Scientist: The target is an addiction module antitoxin, possibly just one domain of it: MPRTTTMTIRVSGALSEFVATNVGEDGAYENVSEYIRDLIRRDKERAEREAFDRLKAELNRAYAAPEDSYMPLTAAEVIARNRT

The starting nanobody, numbered sequentially along the chain like the target: QVQLVESGGGSVQAGGSLRLSCAASGKTHILKVMGWFRQAPGKEREGVAALKTKDGSTYYADSVKGRFTVSLDNAKNTVYLQMNSLKPEDTALYYCAAVKGPFFDGLYESEFDYWGQGTQVTVSA

Here is the predicted structure of the unmutated complex.
């Protein structure tokens, strides 16, 4: 089920001028709304990639060297974990 | 708004070299990044190399670093991929791609807004 949210944003000064360079016949986007939607989409995709990479790293660490075992480690135990 | 046309693909023996070209036309001034992706049979499309148009910064996949070089001729709006020391694993359909958006976070397919039709590269053992 699609949801629609309307947002109103005031932009002034140098930011307003920068937005104007990205929109219109000579810019990459037809209008400000398309520009903002694309910024939000790219930020969302970046956040999703970061979350996936973090999960993957946690799974790789747990598989290779289960550190969730709580005990003080001896030097021999540290060496054994690093070797295999 | 932007069209990308690849050329230079073909067949070569392992150890050989090829240079791919991608000519951009249309609203080319909006392009922030130009680069290359590839898709081998039965695999997902992966990023190969890219170049920022403003400062010439380059990005490479680990699998091609040191063997492939991406470059840009601004006067012709053409990006090149020089592929040296080719391996059978480099066999794929190679796509030119470009970014219009204000951010570039890496060789992620979703970052690229414009795509060519692809040119085939086949490397024989």
């Amino acid at each position: 089920m699609p949801r629609t949210t309307t947002m109103t944003i005031r932009v002034s000064g140098a930011l307003s001028e920068f937005v104007a360079t990205n929109v219109g016949e000579d810019g990459a986007y037809e209008n400000v709304s398309e520009y903002i939607r694309d910024l939000i989409r790219r930020d969302k995709e970046r956040a999703e990639r970061e979350a996936f990479d973090r999960l993957k790293a946690e799974l790789n660490r747990a598989y290779a060297a289960p550190e969730d075992s709580y005990m003080p480690l001896t030097a021999a135990e540290v060496i054994a974990r690093n070797r295999t | 708004q932007v069209q990308l046309v690849e050329s230079g693909g073909g067949s070569v023996q392992a150890g050989g070299s090829l240079r791919l070209s991608c000519a951009a036309s249309g609203k080319t001034h909006i392009l922030k990044v130009m680069g290359w992706f590839r898709q081998a049979p039965g695999k997902e499309r992966e990023g190969v190399a890219a170049l920022k148009t403003k400062d010439g910064s380059t990005y490479y996949a680990d699998s091609v670093k040191g063997r492939f070089t991406v470059s840009l001729d601004n006067a012709k709006n053409t990006v090149y991929l020089q592929m040296n020391s080719l391996k059978p694993e480099d066999t794929a359909l190679y796509y030119c791609a470009a970014v219009k958006g204000p951010f570039f976070d890496g060789l992620y397919e979703s970052e690229f807004d414009y795509w060519g039709q692809g040119t085939q590269v086949t490397v024989s053992a």

Colleague: All structures and binding effects here are inferred by computation, not observed.

Scientist: What does Gly101→Gln do in the binder's CDR3?

Colleague: The variant is far less likely to bind, by the model. Gly101 only grazes target Tyr29, Asp38 and Arg42, and with glutamine no reliable pose emerges. There may be no room for a side chain, or the loop may need glycine's flexibility.

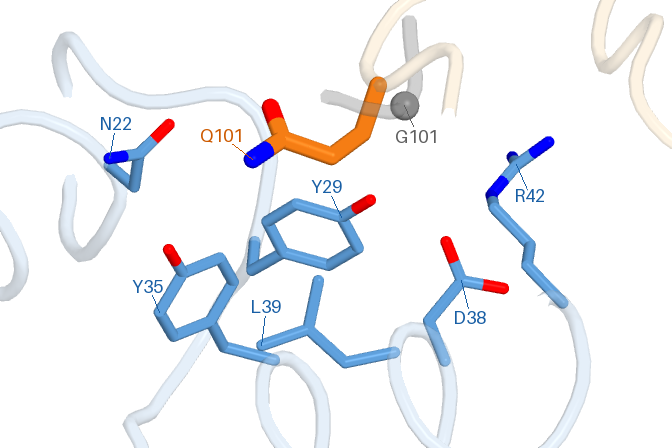
Gly101→Gln overlaid on the earlier pose near target Tyr29, Asp38 and Arg42, with the old side chain gray, the new orange and target residues blue. In every panel, a dashed line is a polar contact in that particular model; only those that persist from model to model count as bonds in the text.

Scientist: How about Ile30→Phe in CDR1 with Ser110→Arg in CDR3?

Colleague: The pair is computed to be unfavorable. Ile30 rests against target Ala28 and Ser110 hydrogen-bonds to target Glu45, but the variant has no dependable placement. Both replacements are bulkier, and either could be responsible.

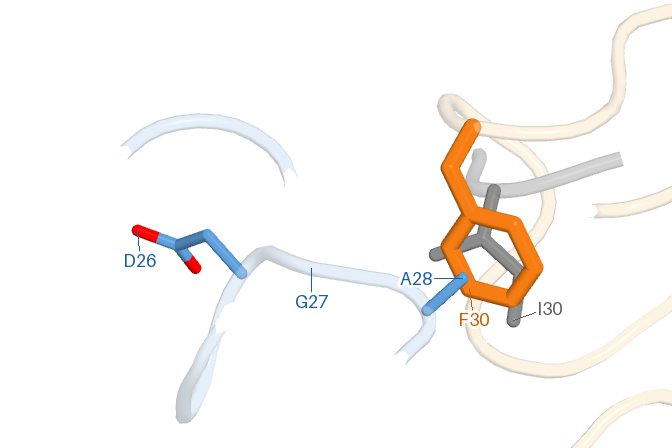
Ile30→Phe beside target Asp26, Gly27 and Ala28.

Scientist: And Ile30→Val with Lys100→Arg and Phe104→Tyr, both in CDR3?

Colleague: The modelled interface improves, making this the current lead. Val30 touches target Gly27 as well as Ala28. Arg100 keeps lysine's backbone hydrogen bond to target Ala28 and its packing against Ala28 and Tyr29, and adds a salt bridge to Glu34, though it lies near the like-charged Arg42. Tyr104 lies against target Arg42 and Arg46, where phenylalanine has no lasting contact.

The pose also shifts. Binder Lys27 gains a hydrogen bond to the target's Gly24 backbone and Pro102 reaches target Arg42, while Lys27, Phe103 and Asp105 lose some packing. No single swap can take the credit.

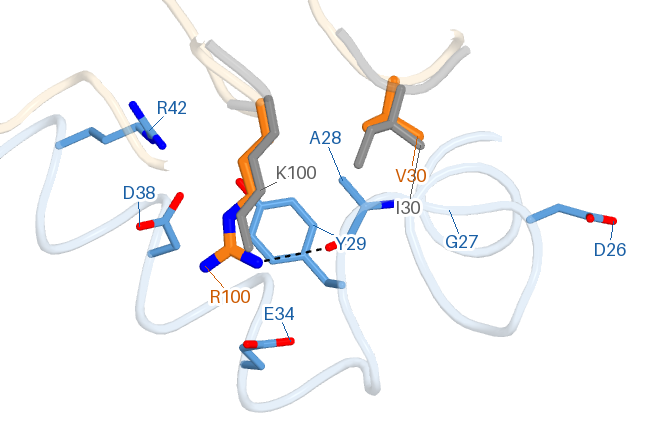
Lys100→Arg and Ile30→Val with target Gly27, Ala28, Tyr29, Glu34 and Arg42.

Scientist: From that lead, what about Tyr108→Arg and Glu111→Asp in CDR3?

Colleague: Together they are predicted to destabilize the complex severely. In the lead, Tyr108 leans on target Arg49, while Glu111 forms a salt bridge with it and a backbone hydrogen bond to target Arg42. The variant finds no convincing pose. Placing arginine beside arginine could be repulsive, though the swaps aren't separated here.

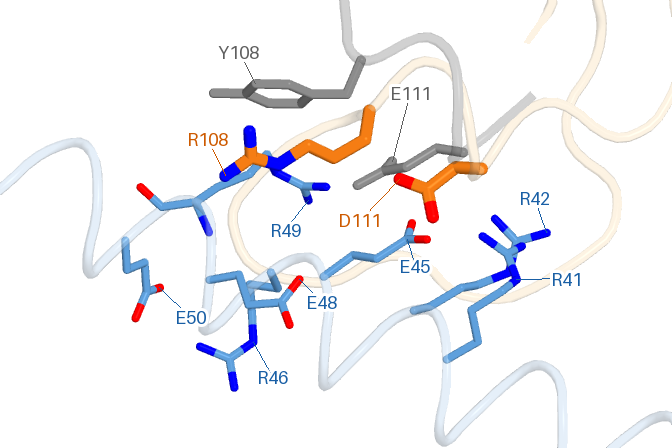
Tyr108→Arg and Glu111→Asp overlaid on the earlier pose near target Arg42, Glu45 and Arg49.

Scientist: What happens with Lys32→His in CDR1?

Colleague: The modelled interface deteriorates. Lys32 only brushes target Asn22, and histidine makes no persistent contact. So small a difference doesn't explain the result.

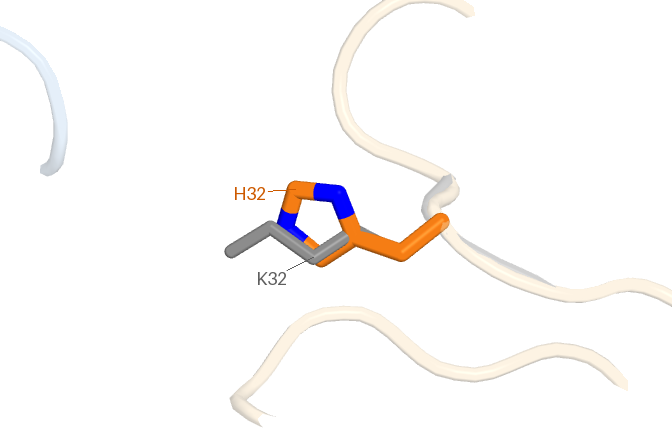
Lys32→His, with the old binder overlaid on the new pose and no target residue close enough to draw.

Scientist: And Tyr108→Lys by itself?

Colleague: It is computed to be unfavorable. Lysine still lies against target Arg49, but it probably makes a poorer partner, offering a positive charge where tyrosine offers an aromatic face.

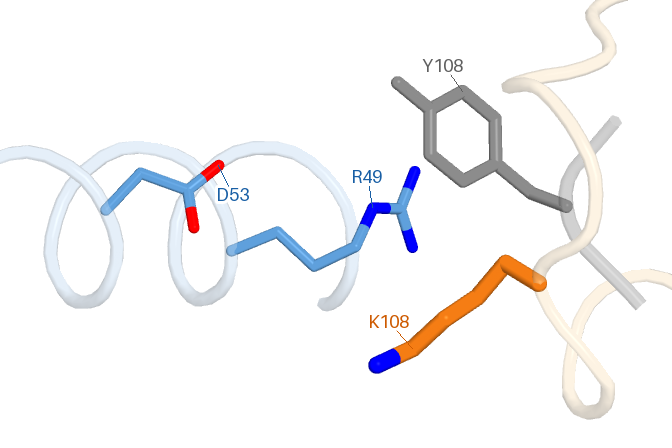
Tyr108→Lys with target Arg49 and Asp53.

Scientist: What about an uncharged residue there, Tyr108→Gln?

Colleague: That too is less likely to bind, by the model. Glutamine also keeps the contact with target Arg49, so repulsion can't be the whole story. The shared loss is the ring, which suggests that a flat aromatic surface suits this arginine.

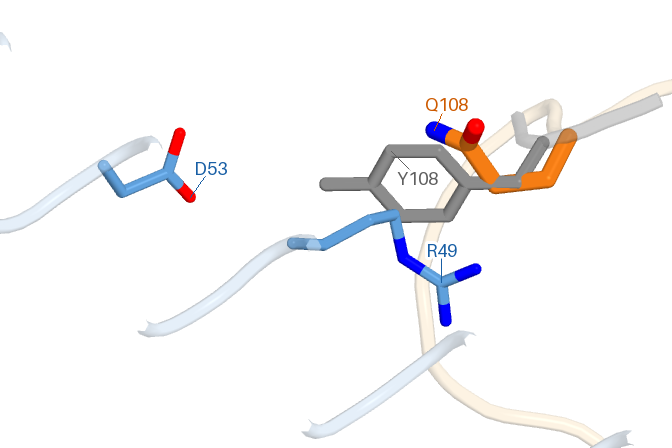
Tyr108→Gln with target Arg49 and Asp53.

Scientist: How does Asp105→Gly in CDR3 fare?

Colleague: It is predicted to stabilize the complex and becomes the current lead. Neither residue holds a lasting contact with the target in this pose, so contacts don't account for the gain. Glycine might let the loop bend more comfortably.

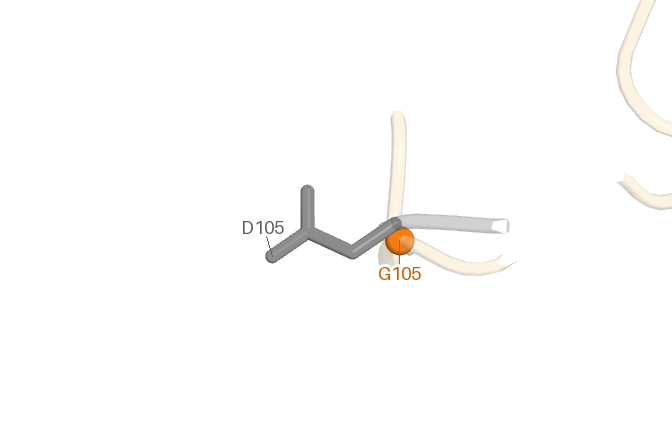
Asp105→Gly, with no target residue close enough to draw.

Scientist: What of Glu111→Lys with Asp113→Glu, also in CDR3?

Colleague: The modelled interface deteriorates sharply, leaving no trustworthy pose. In the lead, Glu111 pairs with target Arg49 and Asp113 with target Arg42. Lysine reverses one charge and glutamate lengthens the other side chain, so either could upset these salt bridges.

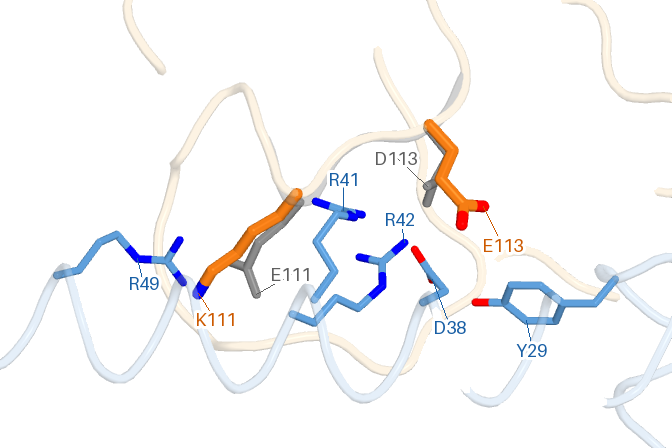
Glu111→Lys and Asp113→Glu overlaid on the earlier pose near target Asp38, Arg42 and Arg49.

Scientist: Suppose we combine Val30→Ile, Arg100→Lys and Glu111→Asp?

Colleague: Predicted binding is essentially unchanged, so the current lead stays. Ile30 packs as valine does. Lys100 keeps the salt bridge to target Glu34 but loses the hydrogen bond to Ala28. Asp111 still pairs with target Arg49, though close to the like-charged Glu45. Binder Ser110 gains a hydrogen bond to Arg49, and binder Lys27 loses its bond to target Gly24. These effects may cancel, but aspartate is evidently tolerable at 111, which casts suspicion on Tyr108→Arg in the earlier pair.

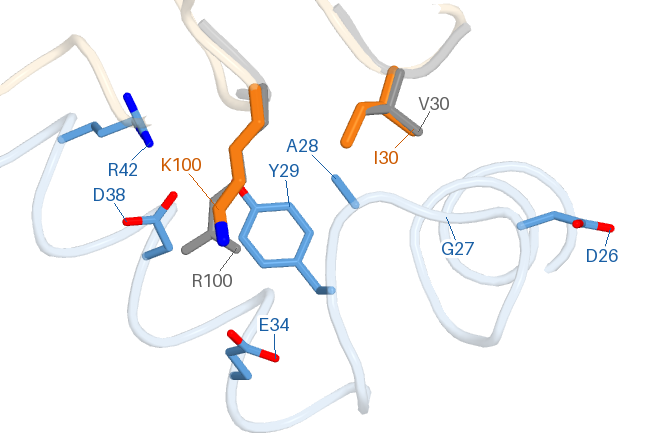
Arg100→Lys and Val30→Ile with target Gly27, Ala28, Tyr29 and Glu34.

Scientist: And Arg100→Gln with Ser110→His?

Colleague: By the model, this variant is much less likely to bind, and its placement is uncertain. Glutamine cannot form Arg100's salt bridge with target Glu34. Histidine adds bulk where Ser110 hydrogen-bonds to target Glu45 and, through the backbone, to Arg41. Either change could matter.

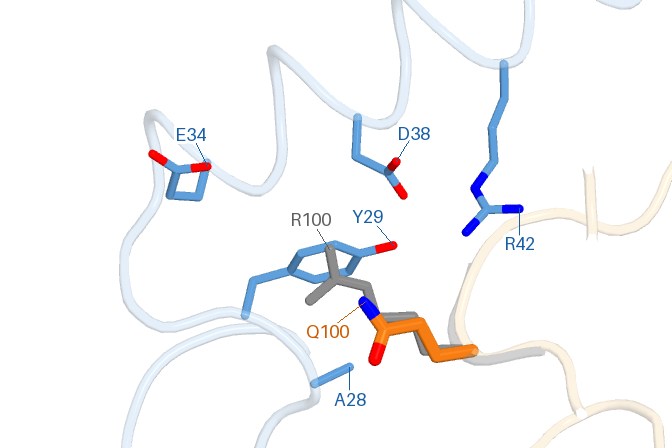
Arg100→Gln with target Ala28, Tyr29, Glu34 and Arg42.

Scientist: What does Asp113→Gly do alone?

Colleague: It is computed to be strongly unfavorable, with no reliable pose. Glycine removes the carboxylate that pairs with target Arg42. That salt bridge appears to be worth much more than any relief from moving a negative charge away from target Asp38, although a looser backbone could contribute too.

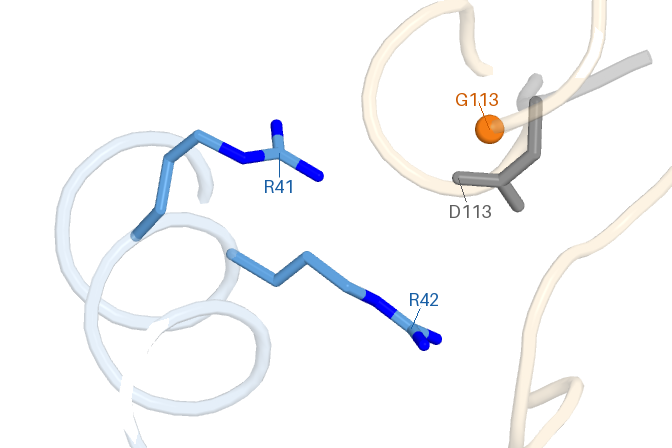
Asp113→Gly with target Arg41 and Arg42.

Scientist: How about Arg100→Lys, Tyr104→Phe and Asp113→Ala together?

Colleague: They are predicted to destabilize the complex greatly, and no credible pose remains. Lysine at 100 and phenylalanine at 104 both occur in the starting design, which does dock. Suspicion therefore falls on alanine, which like glycine cannot pair with target Arg42, though it isn't tested alone.

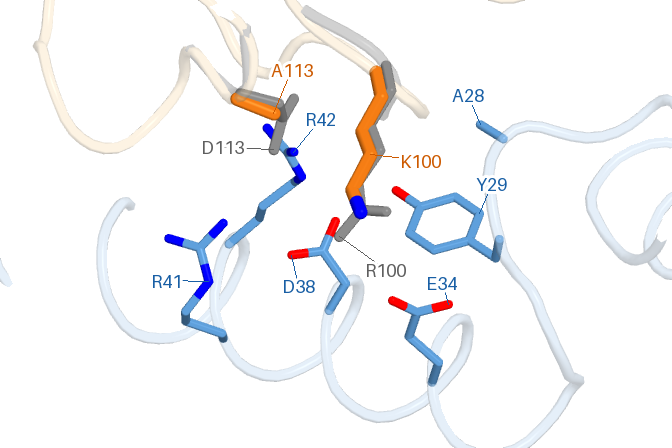
Arg100→Lys and Asp113→Ala overlaid on the earlier pose near target Ala28, Glu34 and Arg42.

Scientist: What about Lys27→Arg in CDR1?

Colleague: The modelled interface deteriorates. Lys27 hydrogen-bonds to the backbone of target Gly24, Glu25 and Gly27. Arginine loses the Gly24 bond, although binder Pro102 gains a backbone bond to target Arg42. Lysine's compact tip may fit this loop better than arginine's broad one.

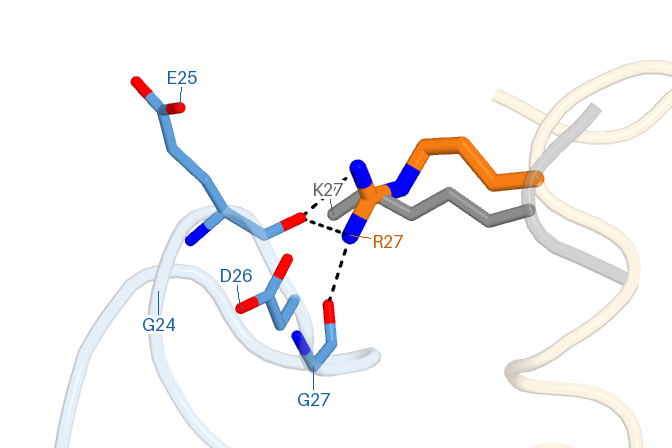
Lys27→Arg with target Gly24, Glu25, Asp26 and Gly27.

Scientist: And Val30→Ser with Pro102→Trp in CDR3?

Colleague: The combination is far less likely to bind, with no well-defined pose in the model. Serine offers less nonpolar surface than Val30 to target Gly27 and Ala28. Tryptophan replaces a small, rigid residue nestled against target Leu39 and Arg42, and may crowd them or reshape the loop. Their effects can't be disentangled.

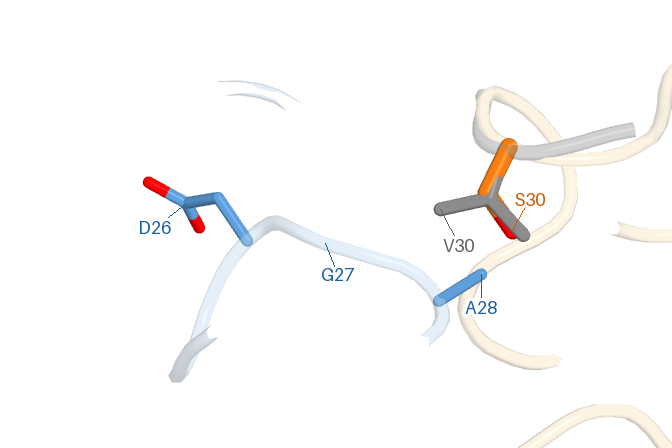
Val30→Ser beside target Asp26, Gly27 and Ala28.

Scientist: What comes of Val30→Leu with Ser110→Asn?

Colleague: They are computed to be highly unfavorable. Leu30 still touches target Gly27 and Ala28, and Asn110 keeps serine's hydrogen bonds while also packing against target Glu45. The losses lie elsewhere in CDR1: Lys27 lets go of the target's Gly24 and Gly27 backbone, and His29 releases that of Asp26. Leucine's different branching might displace its neighbors, but asparagine can't be excluded.

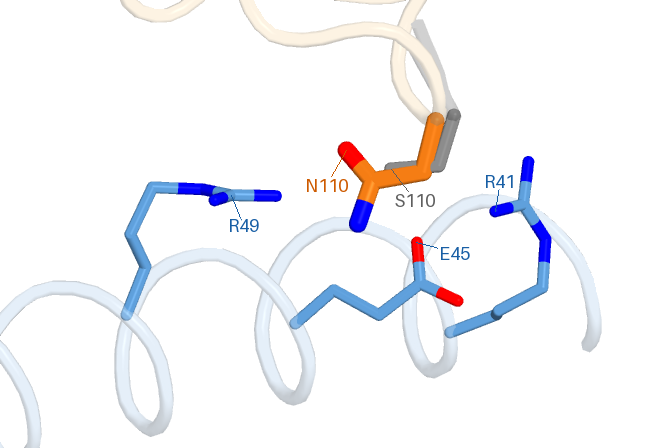
Ser110→Asn with target Arg41, Glu45 and Arg49.

Scientist: How about Lys54→Ser in CDR2 with Glu111→Asp?

Colleague: The pair is predicted to stabilize the complex and becomes the current lead. Neither residue at 54 has a sustained target contact. Asp111 retains the backbone bond to target Arg42 and the salt bridge to Arg49, despite nearby Glu45, and binder Ser110 again gains a hydrogen bond to Arg49. The shorter acid may allow that arrangement, while losing lysine may suit an arginine-rich surface. Neither swap is isolated.

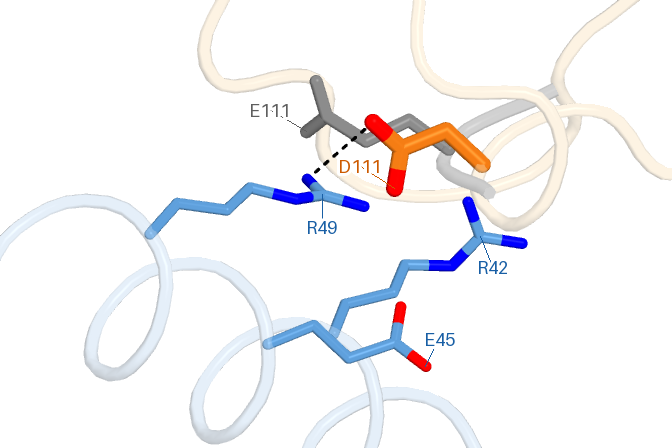
Glu111→Asp with target Arg42, Glu45 and Arg49.

Scientist: And Arg100→Lys, Gly101→Glu and Tyr108→Asp?

Colleague: The modelled interface deteriorates drastically, with no dependable pose. The variant puts a side chain at 101, close to target Tyr29 and Arg42, and removes the ring lying on target Arg49. Both echo earlier setbacks, whereas lysine at 100 has been tolerated, but the shares are unknown.

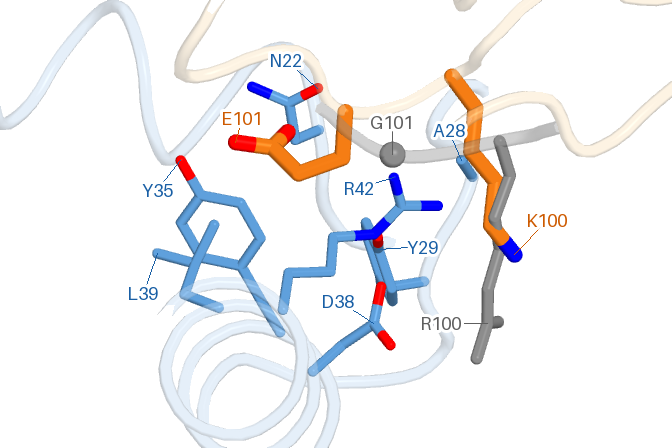
Arg100→Lys and Gly101→Glu overlaid on the earlier pose near target Tyr29, Glu34, Asp38 and Arg42.

Scientist: Which design is best overall?

Colleague: The one carrying Ile30→Val, Lys54→Ser, Lys100→Arg, Phe104→Tyr, Asp105→Gly and Glu111→Asp. By the model it is far more likely to bind than the start, though confidence in its interface is moderate. Its sequence is: QVQLVESGGGSVQAGGSLRLSCAASGKTHVLKVMGWFRQAPGKEREGVAALKTSDGSTYYADSVKGRFTVSLDNAKNTVYLQMNSLKPEDTALYYCAAVRGPFYGGLYESDFDYWGQGTQVTVSA

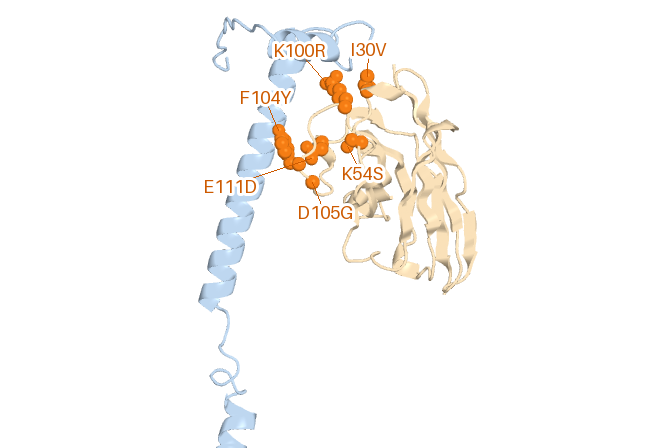
The final complex, with the target pale blue, the binder pale orange and side chains that differ from the start as orange spheres.

Scientist: So what does this target want from a binder?

Colleague: The predictions favor engaging both its loop and its arginine-rich helical surface. For the target loop from Gly24 to Tyr29, they favor binder Lys27 and His29 for backbone hydrogen bonds, valine or isoleucine at 30, and a positive residue at 100 that also reaches target Glu34.

On the helical surface, they favor acids at binder 111 and 113 to pair with target Arg49 and Arg42, tyrosines at 104 and 108 to lie against the arginines, Pro102 against Leu39, and a small hydrogen-bonding serine at 110. Glycine is preferred at 101 and 105, and lysine over histidine at 32.

They disfavor removing the acid at 113, losing the ring at 108, adding a side chain at 101 or putting arginine at 27. Extra bulk at 30, 102 or 110, a positive charge at 111 and a neutral residue at 100 also look risky, though that evidence comes only from combined swaps.